Q: The target is ribosomal silencing factor RsfS from an Acidobacteriota bacterium.

Target sequence: MSADAALIADAVEDLKGIDLLVLNVRGLASFTDFLVICSGSSDRHVKAIVDGIKVKLRAANVTPLHTEGYEEGAWALIDFVDCLVNVFTPETRRFYQLERVWRDAPVLLGERAELLPEGQAVEESQTGPEDVSTGVSRA

Starting nanobody, numbered sequentially like the target: EVQLVESGGGLVQAGGSLRLFCAASGFTVSSYIMAWLRQAPGKRREWVALIHGRVLTLYADSVKDRFTISRDNAKNTVSLQMNSLKPEDTAIYFCARPKGTKYDLWGQGTQVTVSS

A model of the two together, with the target as the first chain:
């Protein structure tokens, strides 16, 4: 596990991130070496974890290329190039099941969650985006 | 105002390719997760692909290795390259902006019809 991935993991633990998972995707993905996945209990907690990671890595003279999804706080991504950090709310993490893409990747830290049954997960994913619910009813 | 407008749909023969475009206005696509969904006649709307960040993409199993989502930040657009098209890919394709497990912005959709 790289020094940057270790610092990220430490920051996640310091900020009480939930269900930390670190995957080695070297040789499986062309765009990064490590995937770091964790959850925050709320959008505010997700933002706090992202902030803490950036502060800790900045102290080691590492700055991200990109941060996306921070403002919404449901799925924030921090792109350190060699590490790709994903901080989710728990419901968003269960919805997308990002770790299923990387079933063959070695686990460096944490444990893979058991995937939702294909029928139920697919059904909710297929029907989750609703014009009326997403655009209108949320108010 | 904030909106998404899809284009590039049409009629194509099985095995063919088509590229869809989604133009965003009122916000910057590079700051958000962006997604494509589709709805075939008589079926529920299903998630197809999404892009988050520089390189993170996810695909439904039914389109994996055939479809590619991409983003052009200079044009503020999201694209879906669809290769090796099959009749079962026939649907209205929607561009959308995810917010957690829901979507807070939708386009009007563009029809893709794949003939055998």

A: All structures and effects on binding described here come from a structure prediction model, and none from laboratory measurement.

Q: The first step is Leu56Arg in the binder's CDR2, where the leucine rests against the target's Trp75, Leu77, Leu84 and Leu98. What happens?

A: Predicted affinity is much lower, so the starting design remains the incumbent. The model cannot place the mutant reliably, leaving no new contacts to read. A charged side chain is probably too costly to bury in so hydrophobic a patch.

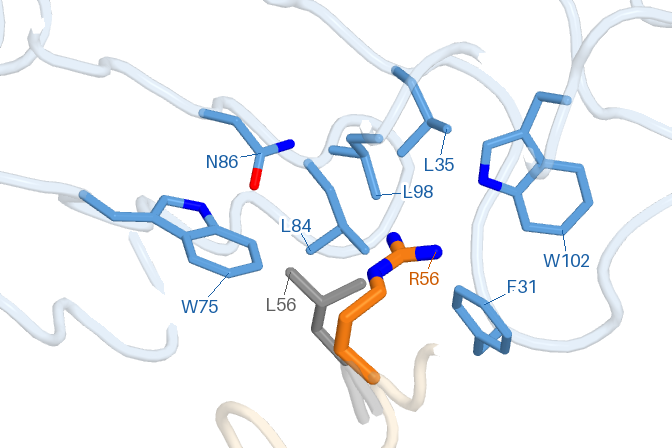
Leu56Arg near the target's Trp75, Leu84 and Leu98, with the old side chain gray, the new one orange and target residues blue. In every panel, a dashed line is a polar contact in that particular model; the text follows the consensus of the predictions, so the two can differ.

Q: What about Arg54Glu in CDR2? The arginine touches the target's Leu65 and forms a salt bridge with its Asp79.

A: Predicted affinity is about the same, and the mutation is not kept. The binder repositions, with the glutamate against the target's His66 and close to the like-charged Glu68. Since reversing the charge costs so little, the salt bridge seems dispensable.

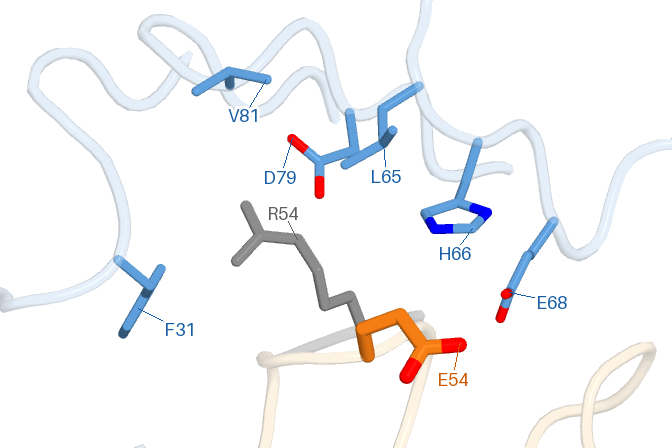
Arg54Glu with the target's Leu65, His66, Glu68 and Asp79.

Q: In CDR3, Pro98 only grazes the target's Tyr96. How does Pro98Gly fare?

A: It is predicted to stabilize the complex and becomes the incumbent. Glycine also just grazes Tyr96, but the binder settles differently. Its Ile33 gains the target's Tyr96, its Leu58 trades Trp75 for Val101, and its Asp61 forms a salt bridge with Arg103. Meanwhile, the binder's Gly53 loses a backbone hydrogen bond to Glu68, and Arg54 loses its salt bridge. Removing the rigid proline may free the loop to allow a better overall fit.

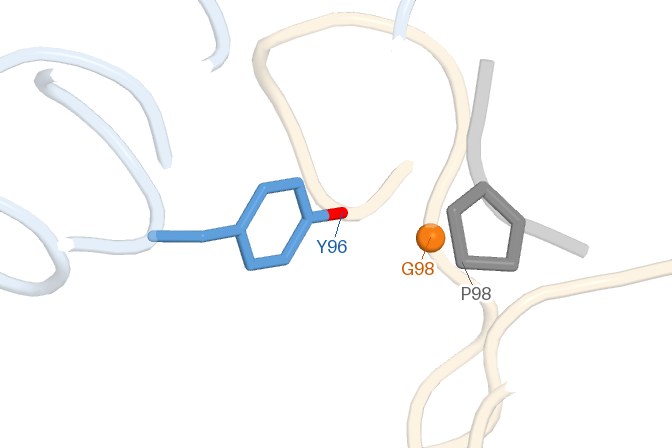
Pro98Gly beside the target's Tyr96.

Q: His52 in CDR2 contacts the target's Glu68, Trp75 and Leu77 and hydrogen-bonds to the Trp75 backbone. What does His52Tyr do?

A: The predicted effect is positive, and the incumbent now carries both Gly98 and Tyr52. Tyrosine keeps the same partners and the hydrogen bond, and its larger ring may cover this strand surface better. Elsewhere, the binder's Gln39 gains a hydrogen bond to Asp131, Arg54 regains Asp79 while leaving His66, and Leu56 loses Leu77.

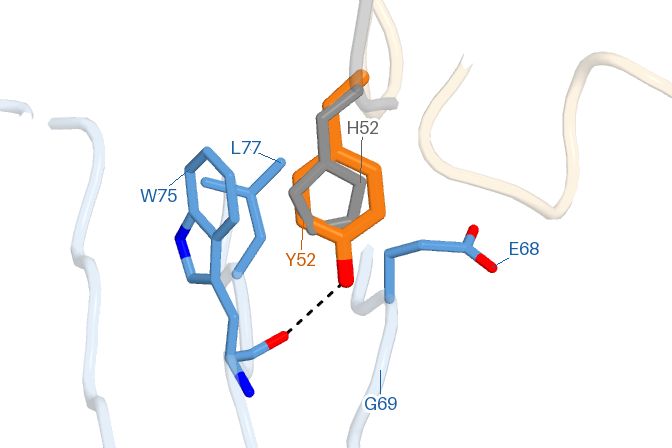
His52Tyr with the target's Glu68, Trp75 and Leu77.

Q: And Tyr52Lys, replacing the ring that lies against the target's Glu68, Trp75 and Leu77?

A: That is expected to reduce affinity sharply, so tyrosine stays. Lysine retains Trp75, Leu77 and the hydrogen bond, but loses the contact with Glu68 despite its opposite charge. The binder's Gly53 regains its bond to Glu68, while Gln39 and Tyr103 lose theirs to Asp131 and Thr127. A flexible chain is probably a poor substitute for a flat ring here.

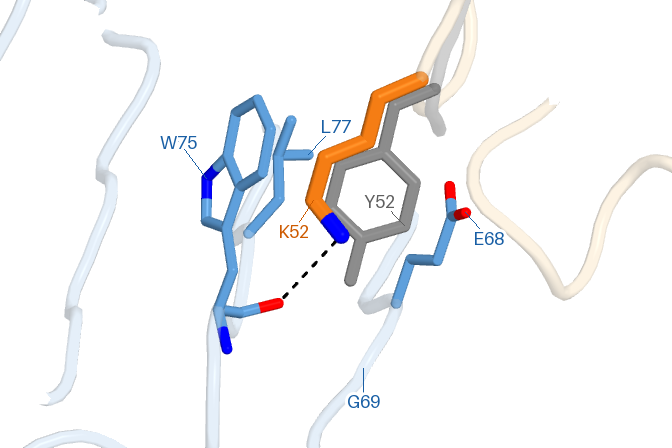
Tyr52Lys with the target's Glu68, Trp75 and Leu77.

Q: Thr57 in CDR2 lightly brushes the target's Phe31 and Trp102. What comes of Thr57Leu?

A: Predicted affinity is lower, and the incumbent stands. Leucine makes only faint contact with the target's Val101, and the hydrogen bonds from the binder's Gln39 and Tyr103 disappear. The local contacts do not explain the drop well, though threonine may help shape the loop.

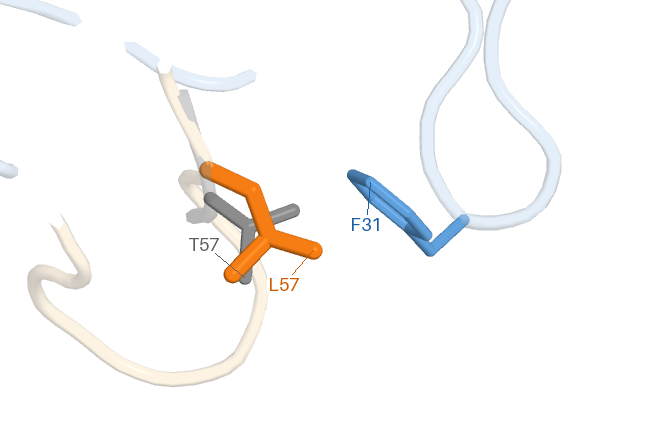
Thr57Leu near the target's Phe31.

Q: Tyr103 in CDR3 sits against the target's Phe95 and has a backbone hydrogen bond with its Thr127. What is the effect of Tyr103Phe?

A: It is predicted to destabilize the complex and is dropped. The ring still meets Phe95, but the Thr127 bond goes. So do the binder's links from Gln39 to Asp131, Leu58 to Trp102 and Gly100 to Glu72. The hydroxyl may help seat CDR3 at this partly polar site.

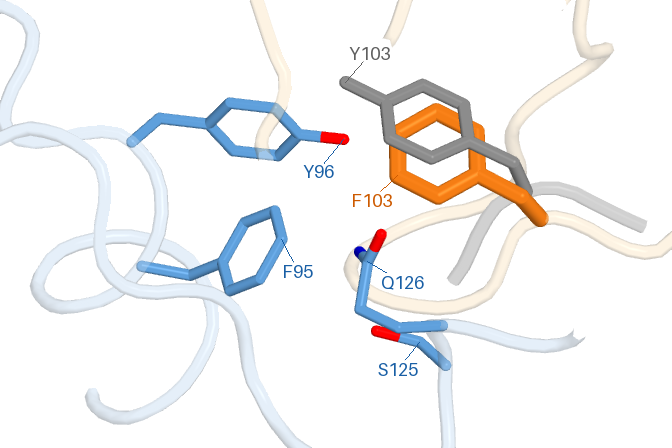
Tyr103Phe with the target's Phe95, Tyr96, Ser125 and Gln126.

Q: Suppose the binder's Tyr52, with its contacts to Glu68, Trp75 and Leu77, undergoes Tyr52Asp instead?

A: The predicted effect is strongly negative, and the incumbent is unchanged. No trustworthy binding arrangement emerges. Aspartate presumably covers too little of the hydrophobic surface, and it would bring a negative charge near the target's Glu68.

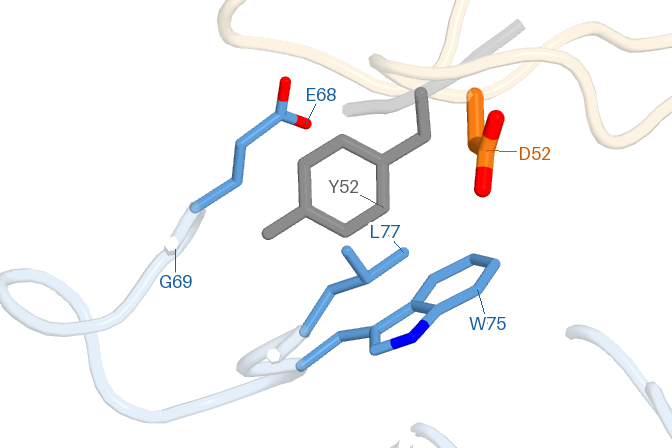
Tyr52Asp with the target's Glu68, Trp75 and Leu77.

Q: How about Tyr52Gln, which swaps the same ring, facing the same target residues, for a neutral amide?

A: Predicted affinity is far lower, so tyrosine is retained. Glutamine preserves the hydrogen bond and touches the target's Trp75 and Leu77, but not Glu68. The binder's Leu56 regains Leu77, while Arg54 loses Leu65. Together, the variants suggest that the hydrogen bond is not enough and that an aromatic ring matters.

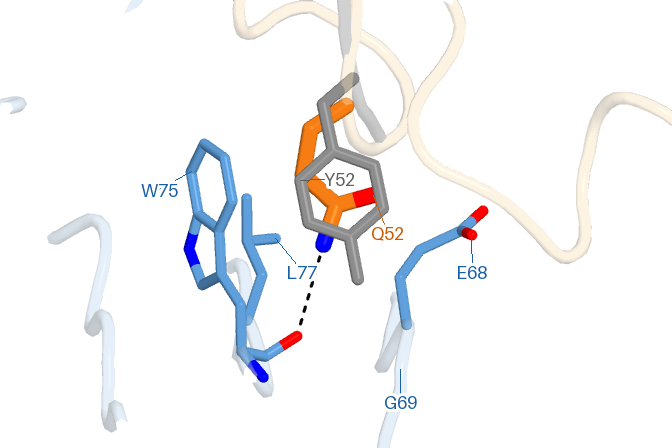
Tyr52Gln with the target's Glu68, Trp75 and Leu77.

Q: Tyr59, at the edge of CDR2, hardly reaches the target's Val101. What follows from Tyr59Arg?

A: The mutation is expected to reduce affinity and is not carried forward. Arginine makes the same marginal contact, so the interface offers no clear explanation. The tyrosine could be supporting the nanobody's own structure.

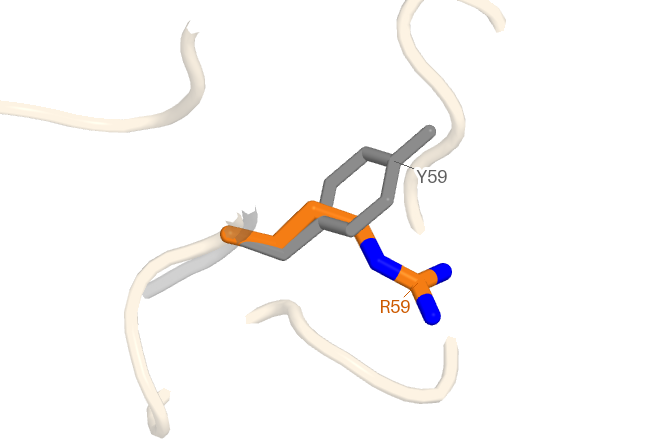
Tyr59Arg, with no target residue close enough to be drawn.

Q: Lys102 in CDR3 skims the target's Phe95, Ser125 and Thr127. Where does Lys102Arg land?

A: The predicted effect is neutral, and the incumbent keeps its lysine. Arginine skims the same residues plus the target's Tyr96. Either long, positive side chain seems acceptable at this peripheral position.

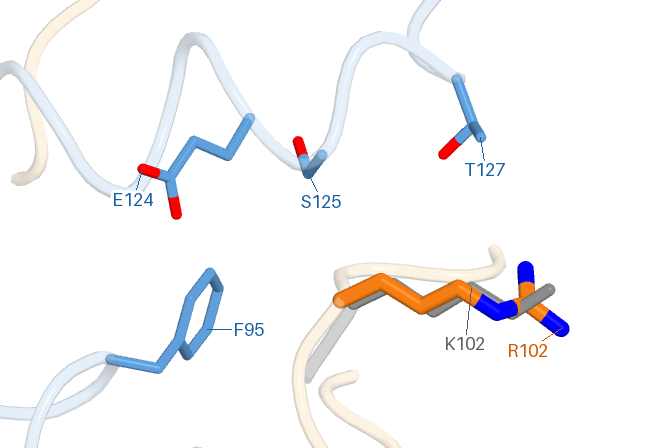
Lys102Arg with the target's Phe95, Ser125 and Thr127.

Q: Leu58 in CDR2 now contacts the target's Leu98, Val101 and Trp102. What does Leu58Ala give?

A: Predicted affinity is higher, and Ala58 joins Tyr52 and Gly98 in the incumbent. Alanine touches only Val101, and the binder's Gln39 loses its bond to Asp131, which suggests that bond is not essential. Lost contacts do not themselves explain a gain, but leucine may have crowded this spot, and a smaller side chain could let the surfaces sit together more comfortably.

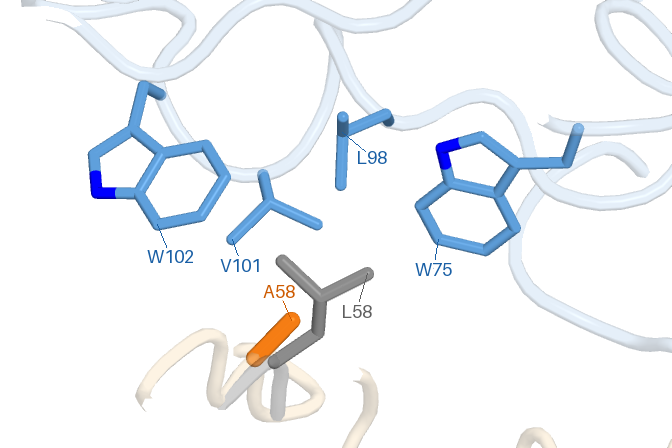
Leu58Ala with the target's Leu98, Val101 and Trp102.

Q: In CDR1, Ile33 lies against the target's Trp75 and Tyr96. What happens with Ile33Arg?

A: It is predicted to destabilize the complex severely, so isoleucine stays. Arginine touches both rings and even adds a hydrogen bond to Tyr96. However, the binder's framework residues Phe94 and Trp106 lose the target's Pro129, and Trp106 also loses Gly128. The new bond probably cannot pay for fitting a long, charged group into a site suited to a compact hydrophobe.

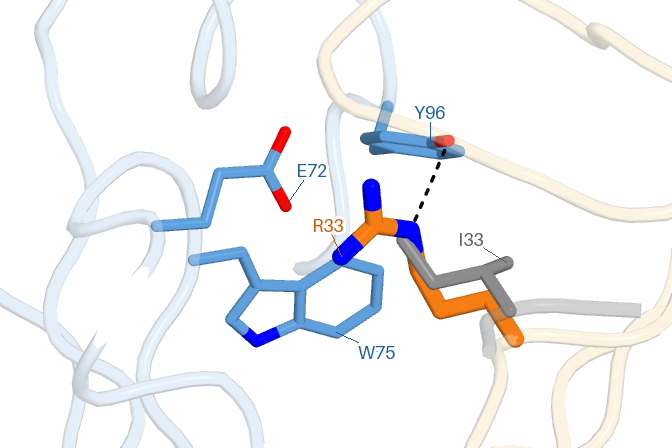
Ile33Arg with the target's Glu72, Trp75 and Tyr96.

Q: In the current incumbent, Tyr103 contacts the target's Phe95, Tyr96 and Val122. What about Tyr103Gly?

A: Predicted affinity falls steeply, and the mutation is discarded. Glycine makes no lasting contact and the binder moves, its Gly100 gaining a backbone hydrogen bond to Tyr96 while its Phe94 loses Pro129. Set beside the milder loss with phenylalanine, this suggests that the ring does much of the work and the hydroxyl adds to it.

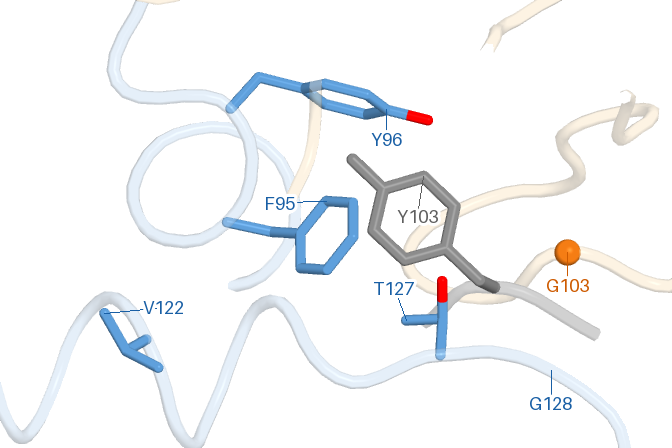
Tyr103Gly with the target's Phe95, Tyr96 and Val122.

Q: Thr101 in CDR3 meets the target's Glu91 and Thr92 on a helix. How does Thr101Asp compare?

A: Predicted affinity is essentially unchanged, and the incumbent holds. Aspartate touches Glu91 and Phe95, while the binder's Gly100 gains a backbone hydrogen bond to Tyr96 and its Leu50 loses contact with that residue. The position may be exposed enough to tolerate an acid next to a glutamate.

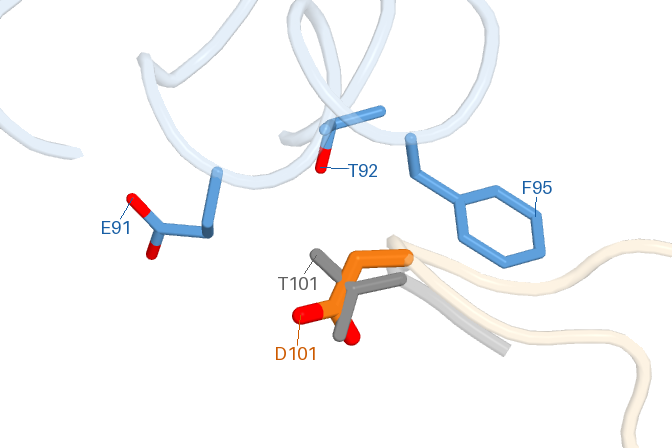
Thr101Asp with the target's Glu91, Thr92 and Phe95.

Q: Leu56 in CDR2 is now surrounded by the target's Phe31, Trp75, Leu77, Leu84 and Leu98. What results from Leu56Gly?

A: A large reduction in affinity is expected, so leucine remains. The model finds no dependable placement for the binder. Glycine would leave the hydrophobic pocket empty, and with the arginine result this points to Leu56 as an anchor.

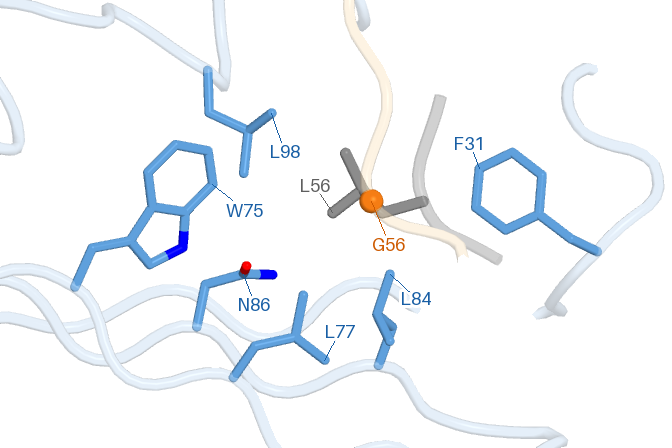
Leu56Gly with the target's Phe31, Trp75, Leu77, Leu84 and Leu98.

Q: Which design is best overall?

A: The one carrying His52Tyr, Leu58Ala and Pro98Gly. Its predicted affinity is far higher than that of the start, and its interface is modelled with confidence.

Final sequence: EVQLVESGGGLVQAGGSLRLFCAASGFTVSSYIMAWLRQAPGKRREWVALIYGRVLTAYADSVKDRFTISRDNAKNTVSLQMNSLKPEDTAIYFCARGKGTKYDLWGQGTQVTVSS

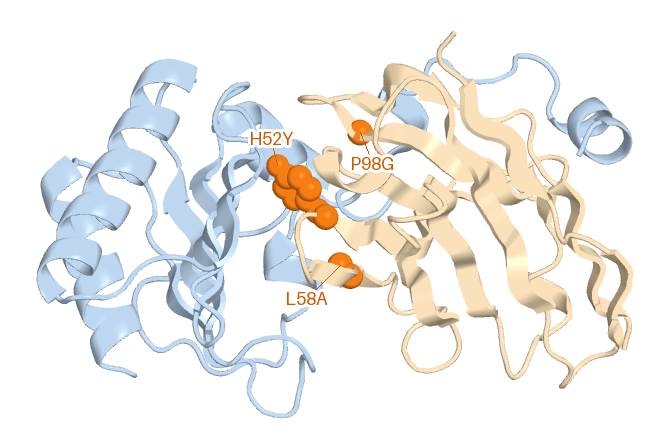
The whole final complex, with the target pale blue, the binder pale orange and the positions of His52Tyr, Leu58Ala and Pro98Gly shown as orange spheres.

Q: What does this target want from a binder?

A: The predictions favor hydrophobic and aromatic side chains around the target's Trp75 and Tyr96. On the binder, that means leucine at 56 to fill the pocket, tyrosine at 52 against Glu68, Trp75 and Leu77, isoleucine at 33 against Trp75 and Tyr96, and tyrosine at 103 against Phe95, Tyr96 and Val122. They also favor a small residue at 58, facing the target's Val101, and glycine over proline at 98.

Binder positions 54, 101 and 102 tolerate the mutations tried, while Thr57 and Tyr59 do better than their replacements despite little direct contact. The predictions argue against putting charge at 33, 52 or 56, removing the ring at 52 or 103, or stripping the side chain from 56.